The binder covers a surface of a GTP cyclohydrolase from Lactobacillaceae that is built from a strand near the start of the chain, the helical segments that follow it, and part of the C-terminal tail. The target shown may be one domain of the enzyme, and the binder is an 81-residue minibinder. All structures and binding outcomes here come from computation, and none is measured.

Target sequence: MFENNRNRFATYGVIAQIPGELIDQVWSIIDNNLQGIFPLGQTLAFQLTNHNGTISYDYIQDNDVVASFDTDFPSDPGYPDLLLAYDDGENQTILLPDEANNN

Starting binder sequence: SKLSEDFEIQLRPLDPNNWSGPYEVFVVNKKTGEIYKLGLILSEEQREIVKEAGDDIKEILEELKERGFNPEIIEEILKEL

The two are predicted to dock like this:
Amino acid sequence: MFENNRNRFATYGVIAQIPGELIDQVWSIIDNNLQGIFPLGQTLAFQLTNHNGTISYDYIQDNDVVASFDTDFPSDPGYPDLLLAYDDGENQTILLPDEANNN
Amino acid sequence: SKLSEDFEIQLRPLDPNNWSGPYEVFVVNKKTGEIYKLGLILSEEQREIVKEAGDDIKEILEELKERGFNPEIIEEILKEL
């Protein structure tokens, strides 16, 4: 799951709420810090936290923070608290929790 | 299970290593997995204009059509919504 040989998308809701640099960081974390280290399922969850004025991504598995990744990017109260990554076997999409089906 | 619940707008950057844009615009039928490539490149300026239409897929598509972005393809998608 989440091999970097598939098409990658983000929903309009994600693009409208966070800067592209923070989207780049989600993909970088998946490719460089998670792939081959953790078993990656169909849905990945990333919590955004304010760590001394900058964003940190918490990788969530079964309601537990498994790993945390600091960024250089300033926090903003308008950012979502959680991002999801979903791999349907063909396409990989970053989306908001309220954009996931059947929720 | 409305038609609007079955479609969403997805964006792919022209440069896969630069998620600041510009973007190719797609509509995805979530029920069937069909993807409609709109042939539209969304710049940062155009994104701000469409953002004022809100997050409703129908309103976003109607705004893009009004602004002249591939109106024939957008009309076909709107008929399914």

In the starting model, the binder's first strand lies along the target's strand, with backbone hydrogen bonds from binder Ile9 to target Tyr12 and from binder Leu11 to target Ala10. Binder Gln10, Arg12 and Phe26 gather around target Phe9, while binder Ile9, Leu11, Val50 and Ile60 surround target Tyr12. Target Ile15 meets binder Leu11, Trp19, Tyr23 and Arg47. Every edit below is to the binder, and each candidate is made from the best design so far and compared with it.

The first candidate, Trp19Pro + Ser20Pro, ranks far worse. In the starting design, Trp19 reaches from a loop to lie against target Arg8, Phe9, Ala10, Ile15, Gly20, Ile23, Asp24 and Trp27, and its backbone hydrogen-bonds to Asp24. Ser20 only grazes target Gly20 and Glu21. The candidate cannot be placed reliably on the target, so its new contacts are unknown. Proline has neither the reach of tryptophan nor a backbone NH to donate, and two in a row constrain a loop. Any of these could contribute.

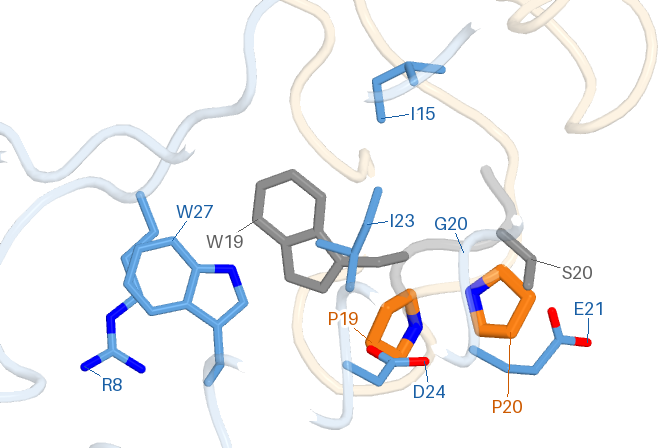
Trp19Pro + Ser20Pro laid onto the earlier design's pose near target Ile15, Gly20, Ile23, Asp24 and Trp27, with old side chains gray, new ones orange and target residues blue. The close-ups each come from a single predicted structure, whose polar contacts are dashed; the description keeps to bonds found in a majority of the models.

With Phe26Ile, predicted affinity is much lower. Phe26 sits on the binder's second strand and rests against target Phe9, and the edited binder finds no dependable position. Isoleucine is hydrophobic and well suited to strands, so the result suggests that this site needs more than those qualities, probably the length and flat face of an aromatic ring.

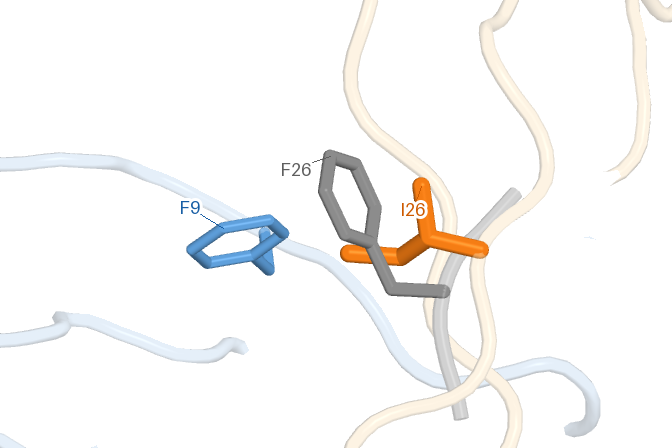
Phe26Ile beside target Phe9.

Arg12Tyr + Phe26His gives a far poorer predicted binder. Both original residues touch target Phe9, and Arg12, on the first strand, also hydrogen-bonds to target Asn7. The modelled complex becomes too uncertain to read. Histidine keeps a ring at position 26, though a smaller and more polar one, while tyrosine replaces a flexible cation with a stiff, neutral group. This candidate cannot separate the two effects.

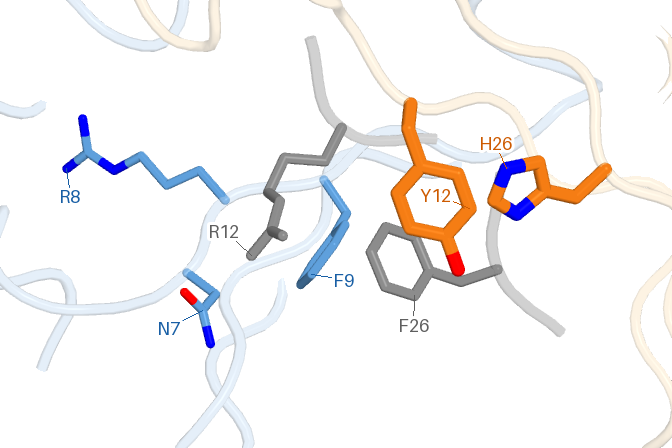
Arg12Tyr + Phe26His with target Asn7, Arg8 and Phe9.

Leu11Trp + Gly54Tyr ranks far below the starting design. Leu11 pairs its backbone with target Ala10 and fits its side chain against target Tyr12 and Ile15, while Gly54, in a loop, only brushes Tyr12. No trustworthy arrangement emerges for the candidate. Both edits add considerable bulk near the same target tyrosine, so crowding is plausible, as is strain in a loop that loses its glycine.

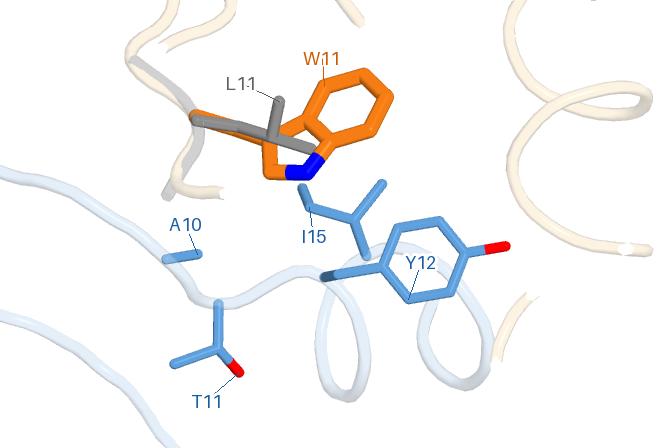
Leu11Trp near target Ala10, Thr11, Tyr12 and Ile15.

Asn18Asp ranks better and becomes the best design so far. Asn18, the loop residue just before Trp19, makes only glancing contact with target Asp24. Aspartate puts a negative charge close to that same acidic side chain, which would ordinarily be unfavorable. The contacts do not explain the gain.

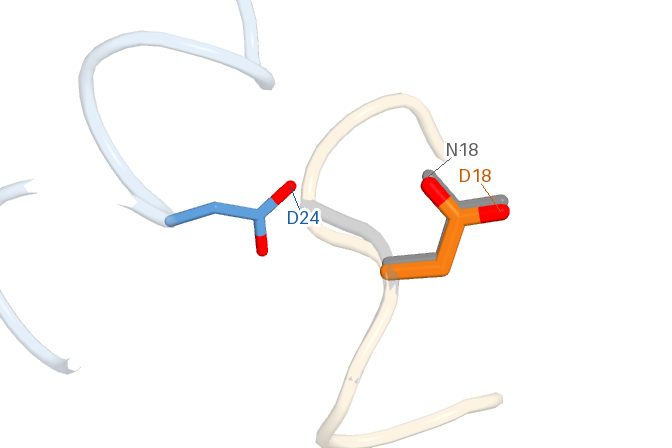
Asn18Asp next to target Asp24.

Predicted affinity is far lower for Trp19Ser. The indole ring spans the space from the target's strand to Ile23 and Trp27 on its helix, and with serine in its place the binder has no well-defined position. Because this edit comes alone, it shows that the design depends on the tryptophan, most likely for the broad nonpolar surface it buries.

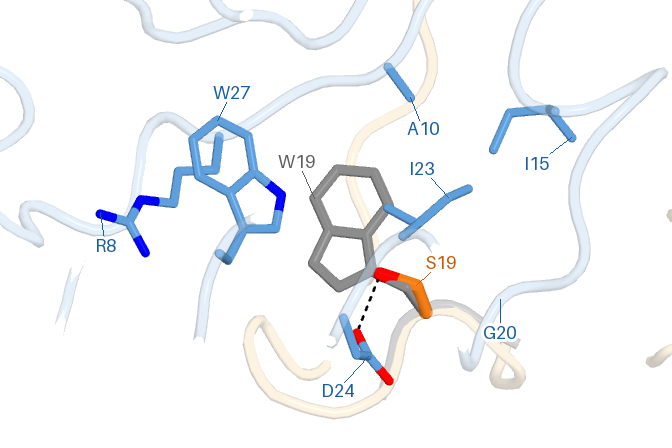
Trp19Ser among target Arg8, Ala10, Ile15, Gly20, Ile23, Asp24 and Trp27.

Ser1Glu + Phe26Lys is a much poorer predicted binder. Ser1, at the tip of the chain, hardly meets target Asp98, whereas Phe26 lies against target Phe9. The new complex is not modelled with confidence. Glutamate could be repelled by Asp98, but losing the phenyl ring is the likelier cause, given the result with isoleucine at position 26.

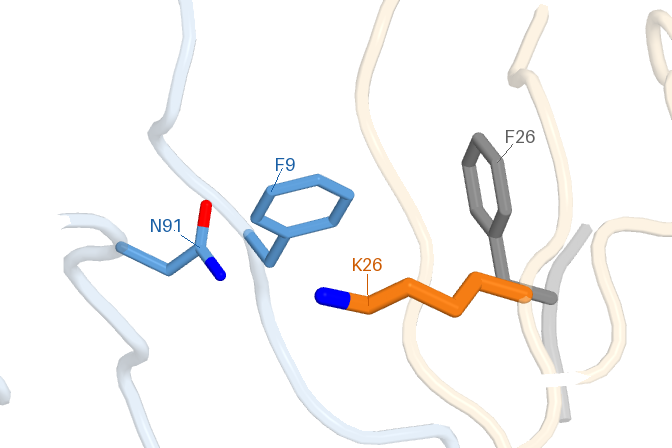
Phe26Lys with target Phe9 and Asn91.

Ile49Val + Val50Gln, in the binder's first helix, ranks much worse. In the best design so far, Ile49 skims target Tyr12, while Val50 touches Tyr12 and Ala16 and makes a backbone hydrogen bond to Tyr12. After the edits, Val49 has no lasting contact with the target, and Gln50 keeps only its packing against Tyr12.

The surroundings shift too. Binder Gln46 leaves target Ile15, binder Arg47 gains packing and a hydrogen bond to the backbone of Ile15, and binder Gln10 reaches target Thr11. These additions evidently do not compensate. A longer, polar side chain may fit poorly in the nonpolar space at position 50, although neither edit is tried alone.

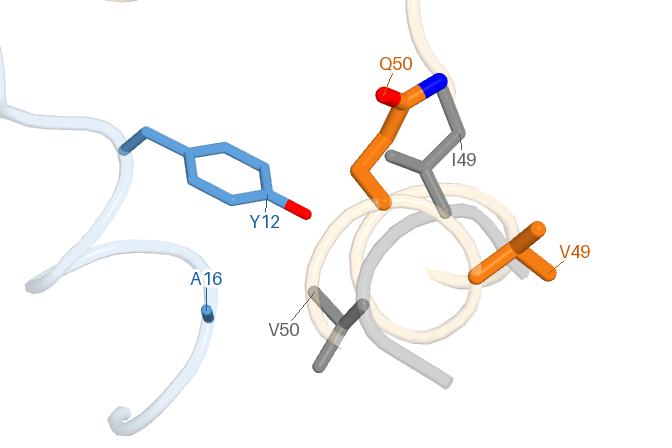
Val50Gln + Ile49Val beside target Tyr12 and Ala16.

For Leu11Phe + Trp19Arg, predicted affinity is again far lower. Leu11 and Trp19 both touch target Ala10 and Ile15, and replacing them together leaves the binder's placement unresolved. Arginine is long, but it brings a charge to a largely nonpolar patch near target Arg8. Phenylalanine may also be too wide for position 11. Since removing Trp19 is already costly by itself, little can be concluded about the phenylalanine.

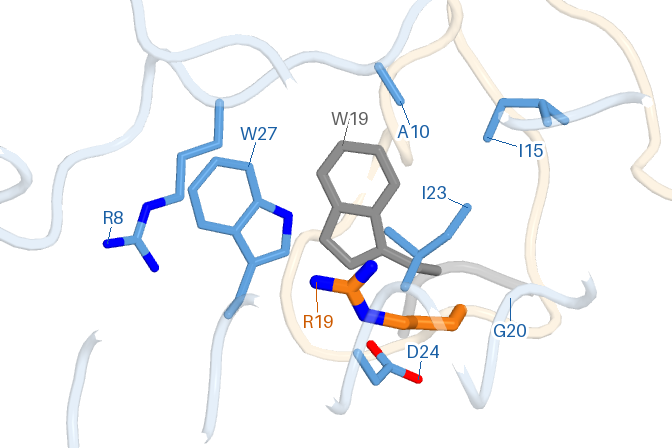
Trp19Arg laid onto the earlier design's pose, with target Arg8, Ala10, Ile15, Ile23, Asp24 and Trp27.

Arg12Tyr, now on its own, ranks far worse. At this stage Arg12 lies against target Phe9 without its earlier hydrogen bond to Asn7, and the tyrosine version yields no credible complex. A neighboring aromatic residue is thus no guarantee that another ring will fit. The site may prefer a flexible side chain with a positive tip.

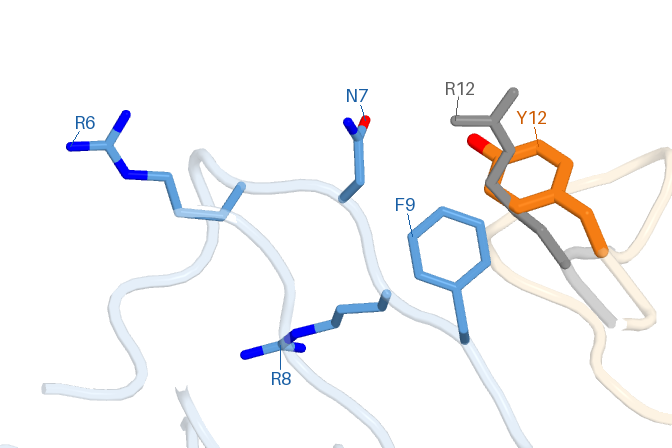
Arg12Tyr beside target Arg6, Asn7, Arg8 and Phe9.

Arg12Lys + Leu40Ile is a better predicted binder, and both edits are carried forward. Lys12 keeps the contact with target Phe9 and restores a hydrogen bond to target Asn7. Position 40, on the third strand, stays clear of the target with either residue. Elsewhere, the backbone of binder Gly54 gains a hydrogen bond to target Tyr12, and binder Glu8 loses contact with target Thr11. Lysine fits the idea of a flexible cation at position 12, but Ile40 could also help through the binder's own fold.

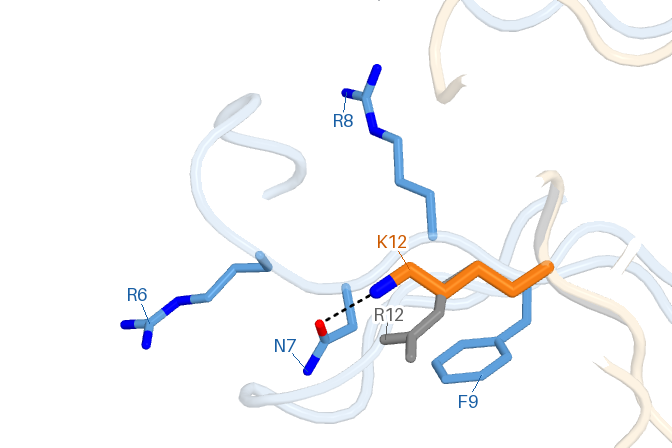
Arg12Lys with target Arg6, Asn7, Arg8 and Phe9.

Glu5Lys + Trp19Ser ranks far below the new best design. Position 5, in a loop, merely trades a faint contact with target Asn102 for one with Asn103. This time Ser19 can be placed: it touches target Gly20 and Ile23, keeps the backbone hydrogen bond to Asp24 and adds another to that residue. It does not reach Arg8, Phe9, Ala10, Ile15 or Trp27. The extra hydrogen bond seems a poor exchange for so much packing.

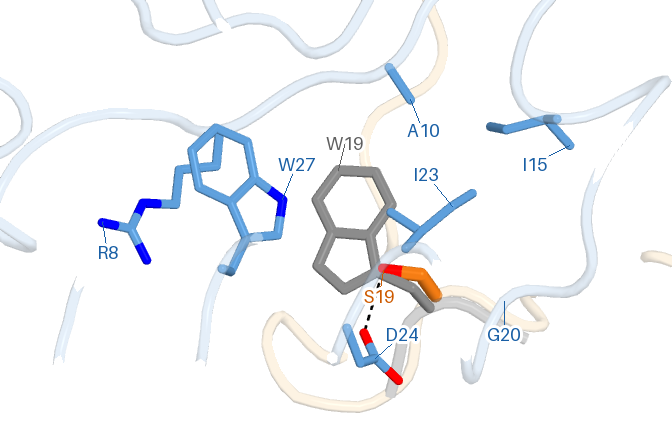
Trp19Ser with target Arg8, Ala10, Ile15, Gly20, Ile23, Asp24 and Trp27.

With Gln46Phe, predicted affinity is higher, and the edit is kept. From the first helix, Gln46 touches only target Ile15, whereas Phe46 lies against both Ile15 and Tyr12. A nonpolar ring plausibly covers this pair better than an amide does.

The gain comes despite some losses at target Tyr12, which gives up its contact with binder Ile49 and its hydrogen bonds to the backbones of binder Val50 and Gly54. Meanwhile binder Glu8 settles against target Thr11 and Tyr12, bringing its charge close to target Glu99.

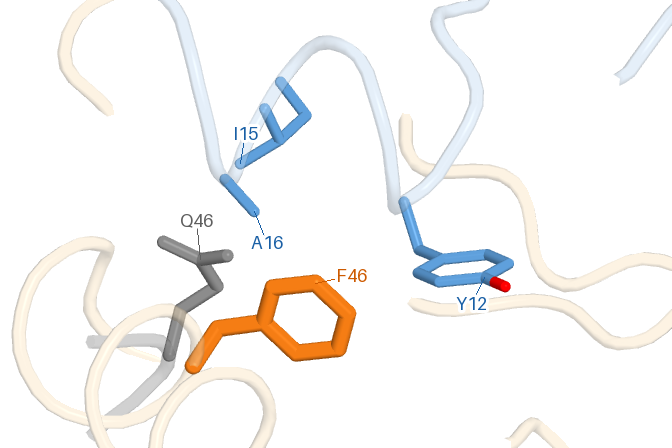
Gln46Phe near target Tyr12, Ile15 and Ala16.

Glu8Ile + Glu75Asp ranks better and takes over as the best design so far. On the first strand, Ile8 retains the contacts with target Thr11 and Tyr12 and now rests against Glu99 without the like-charge repulsion. Its branched side chain also suits a strand. Position 75, in the third helix, is away from the interface before and after. Binder Leu3 gains contact with target Asp98, while target Tyr12 loses its contact with binder Val50 and a hydrogen bond from binder Asp55. Ile8 is the likelier source of the improvement, though it is not tested separately.

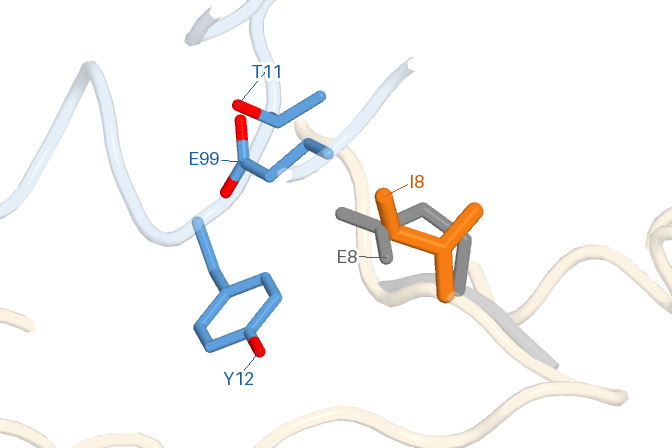
Glu8Ile beside target Thr11, Tyr12 and Glu99.

Trp19Ser + Asn70Asp is a poorer predicted binder. Ser19 again touches target Gly20 and Ile23 and hydrogen-bonds to Asp24, leaving the rest of the tryptophan's patch uncovered. Loop position 70 does not engage the target in either form. New hydrogen bonds from binder Ser20 to target Glu21 and from binder Lys30 to the backbone of target Asn102 do not make up the difference.

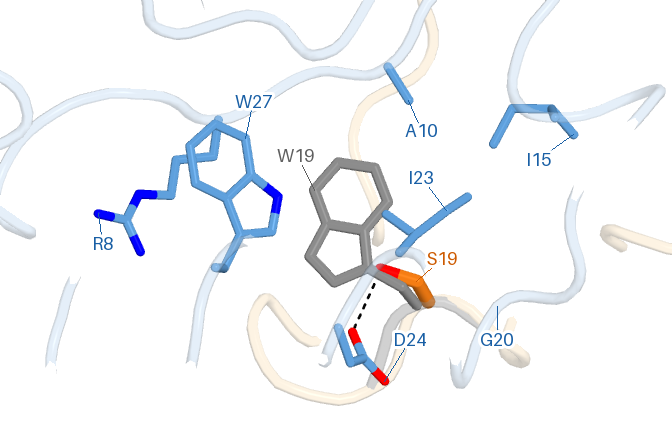
Trp19Ser amid target Ala10, Ile15, Gly20, Ile23, Asp24 and Trp27.

Predicted affinity is also lower with Trp19Ser + Glu80Met. Position 80, near the end of the third helix, makes no persistent target contact as either residue, and Ser19 shows the same reduced footprint. As in the previous candidate, the penalty is smaller than in the earlier serine variants. Perhaps the edits accumulated elsewhere now help to hold the binder in place.

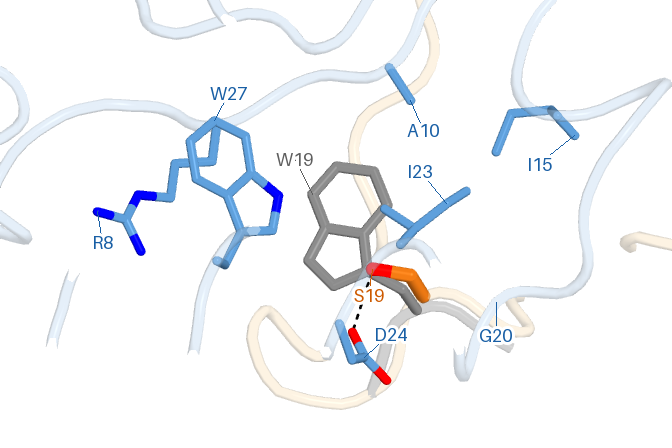
Trp19Ser facing target Arg8, Ile15, Gly20, Ile23, Asp24 and Trp27.

Tyr23Phe + Lys37Pro ranks about the same, and neither edit is adopted. On the second strand, Phe23 touches target Ile15 just as Tyr23 does, which suggests that the hydroxyl contributes little. Position 37, on the third strand, remains out of contact with the target. Binder Trp19 loses its contact with Ile15, with no clear net effect.

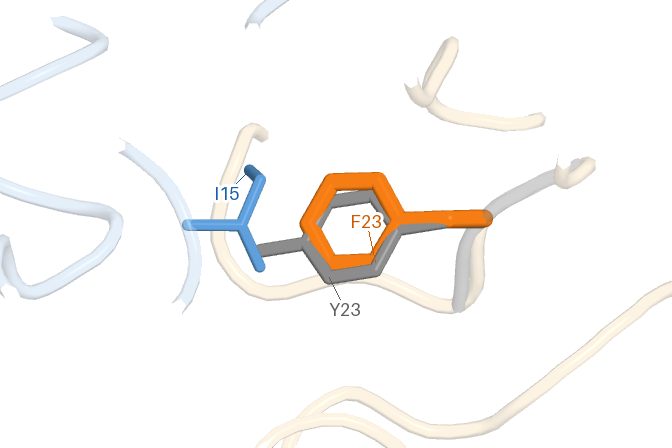
Tyr23Phe beside target Ile15.

The best design overall carries Glu8Ile + Arg12Lys + Asn18Asp + Leu40Ile + Gln46Phe + Glu75Asp. It ranks far better than the starting design, and its interface is predicted with confidence. In this model, binder Arg47 hydrogen-bonds to the backbones of target Ile15 and Ile18, Val50 touches target Ala16, and the backbone of Asp55 bonds to target Tyr12. Binder Leu3, Glu5 and Lys30 meet the target's tail.

Final binder sequence: SKLSEDFIIQLKPLDPNDWSGPYEVFVVNKKTGEIYKLGIILSEEFREIVKEAGDDIKEILEELKERGFNPEIIDEILKEL

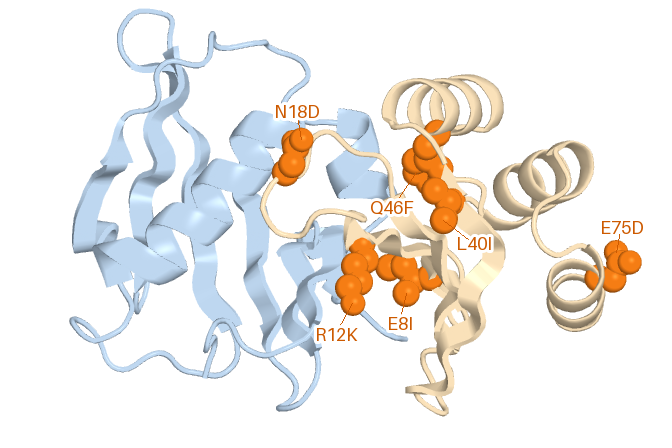
The whole final complex, with the target pale blue, the binder pale orange and the side chains that differ from the start shown as orange spheres.

For this target, the predictions favor a binder that pairs a strand with target Ala10 and Tyr12, through binder positions 11 and 9, and covers the neighboring nonpolar surface. They favor tryptophan at binder position 19, reaching from the target's strand to Ile23 and Trp27, phenylalanine at 26 against target Phe9, and phenylalanine at 46 over target Tyr12 and Ile15. With less certainty, because the edits come in pairs, they favor lysine at 12 near target Asn7, isoleucine at 8 beside target Glu99, and the original Leu11 and Val50. Either aromatic residue tried at 23 appears acceptable, and aspartate is preferred to asparagine at 18 for reasons the contacts leave open.

The predictions argue against giving up Trp19 or Phe26, even for an extra hydrogen bond or another hydrophobic residue, and against tyrosine at 12. More tentatively, they discourage larger side chains at 11, a polar one at 50, and an acid facing target Glu99.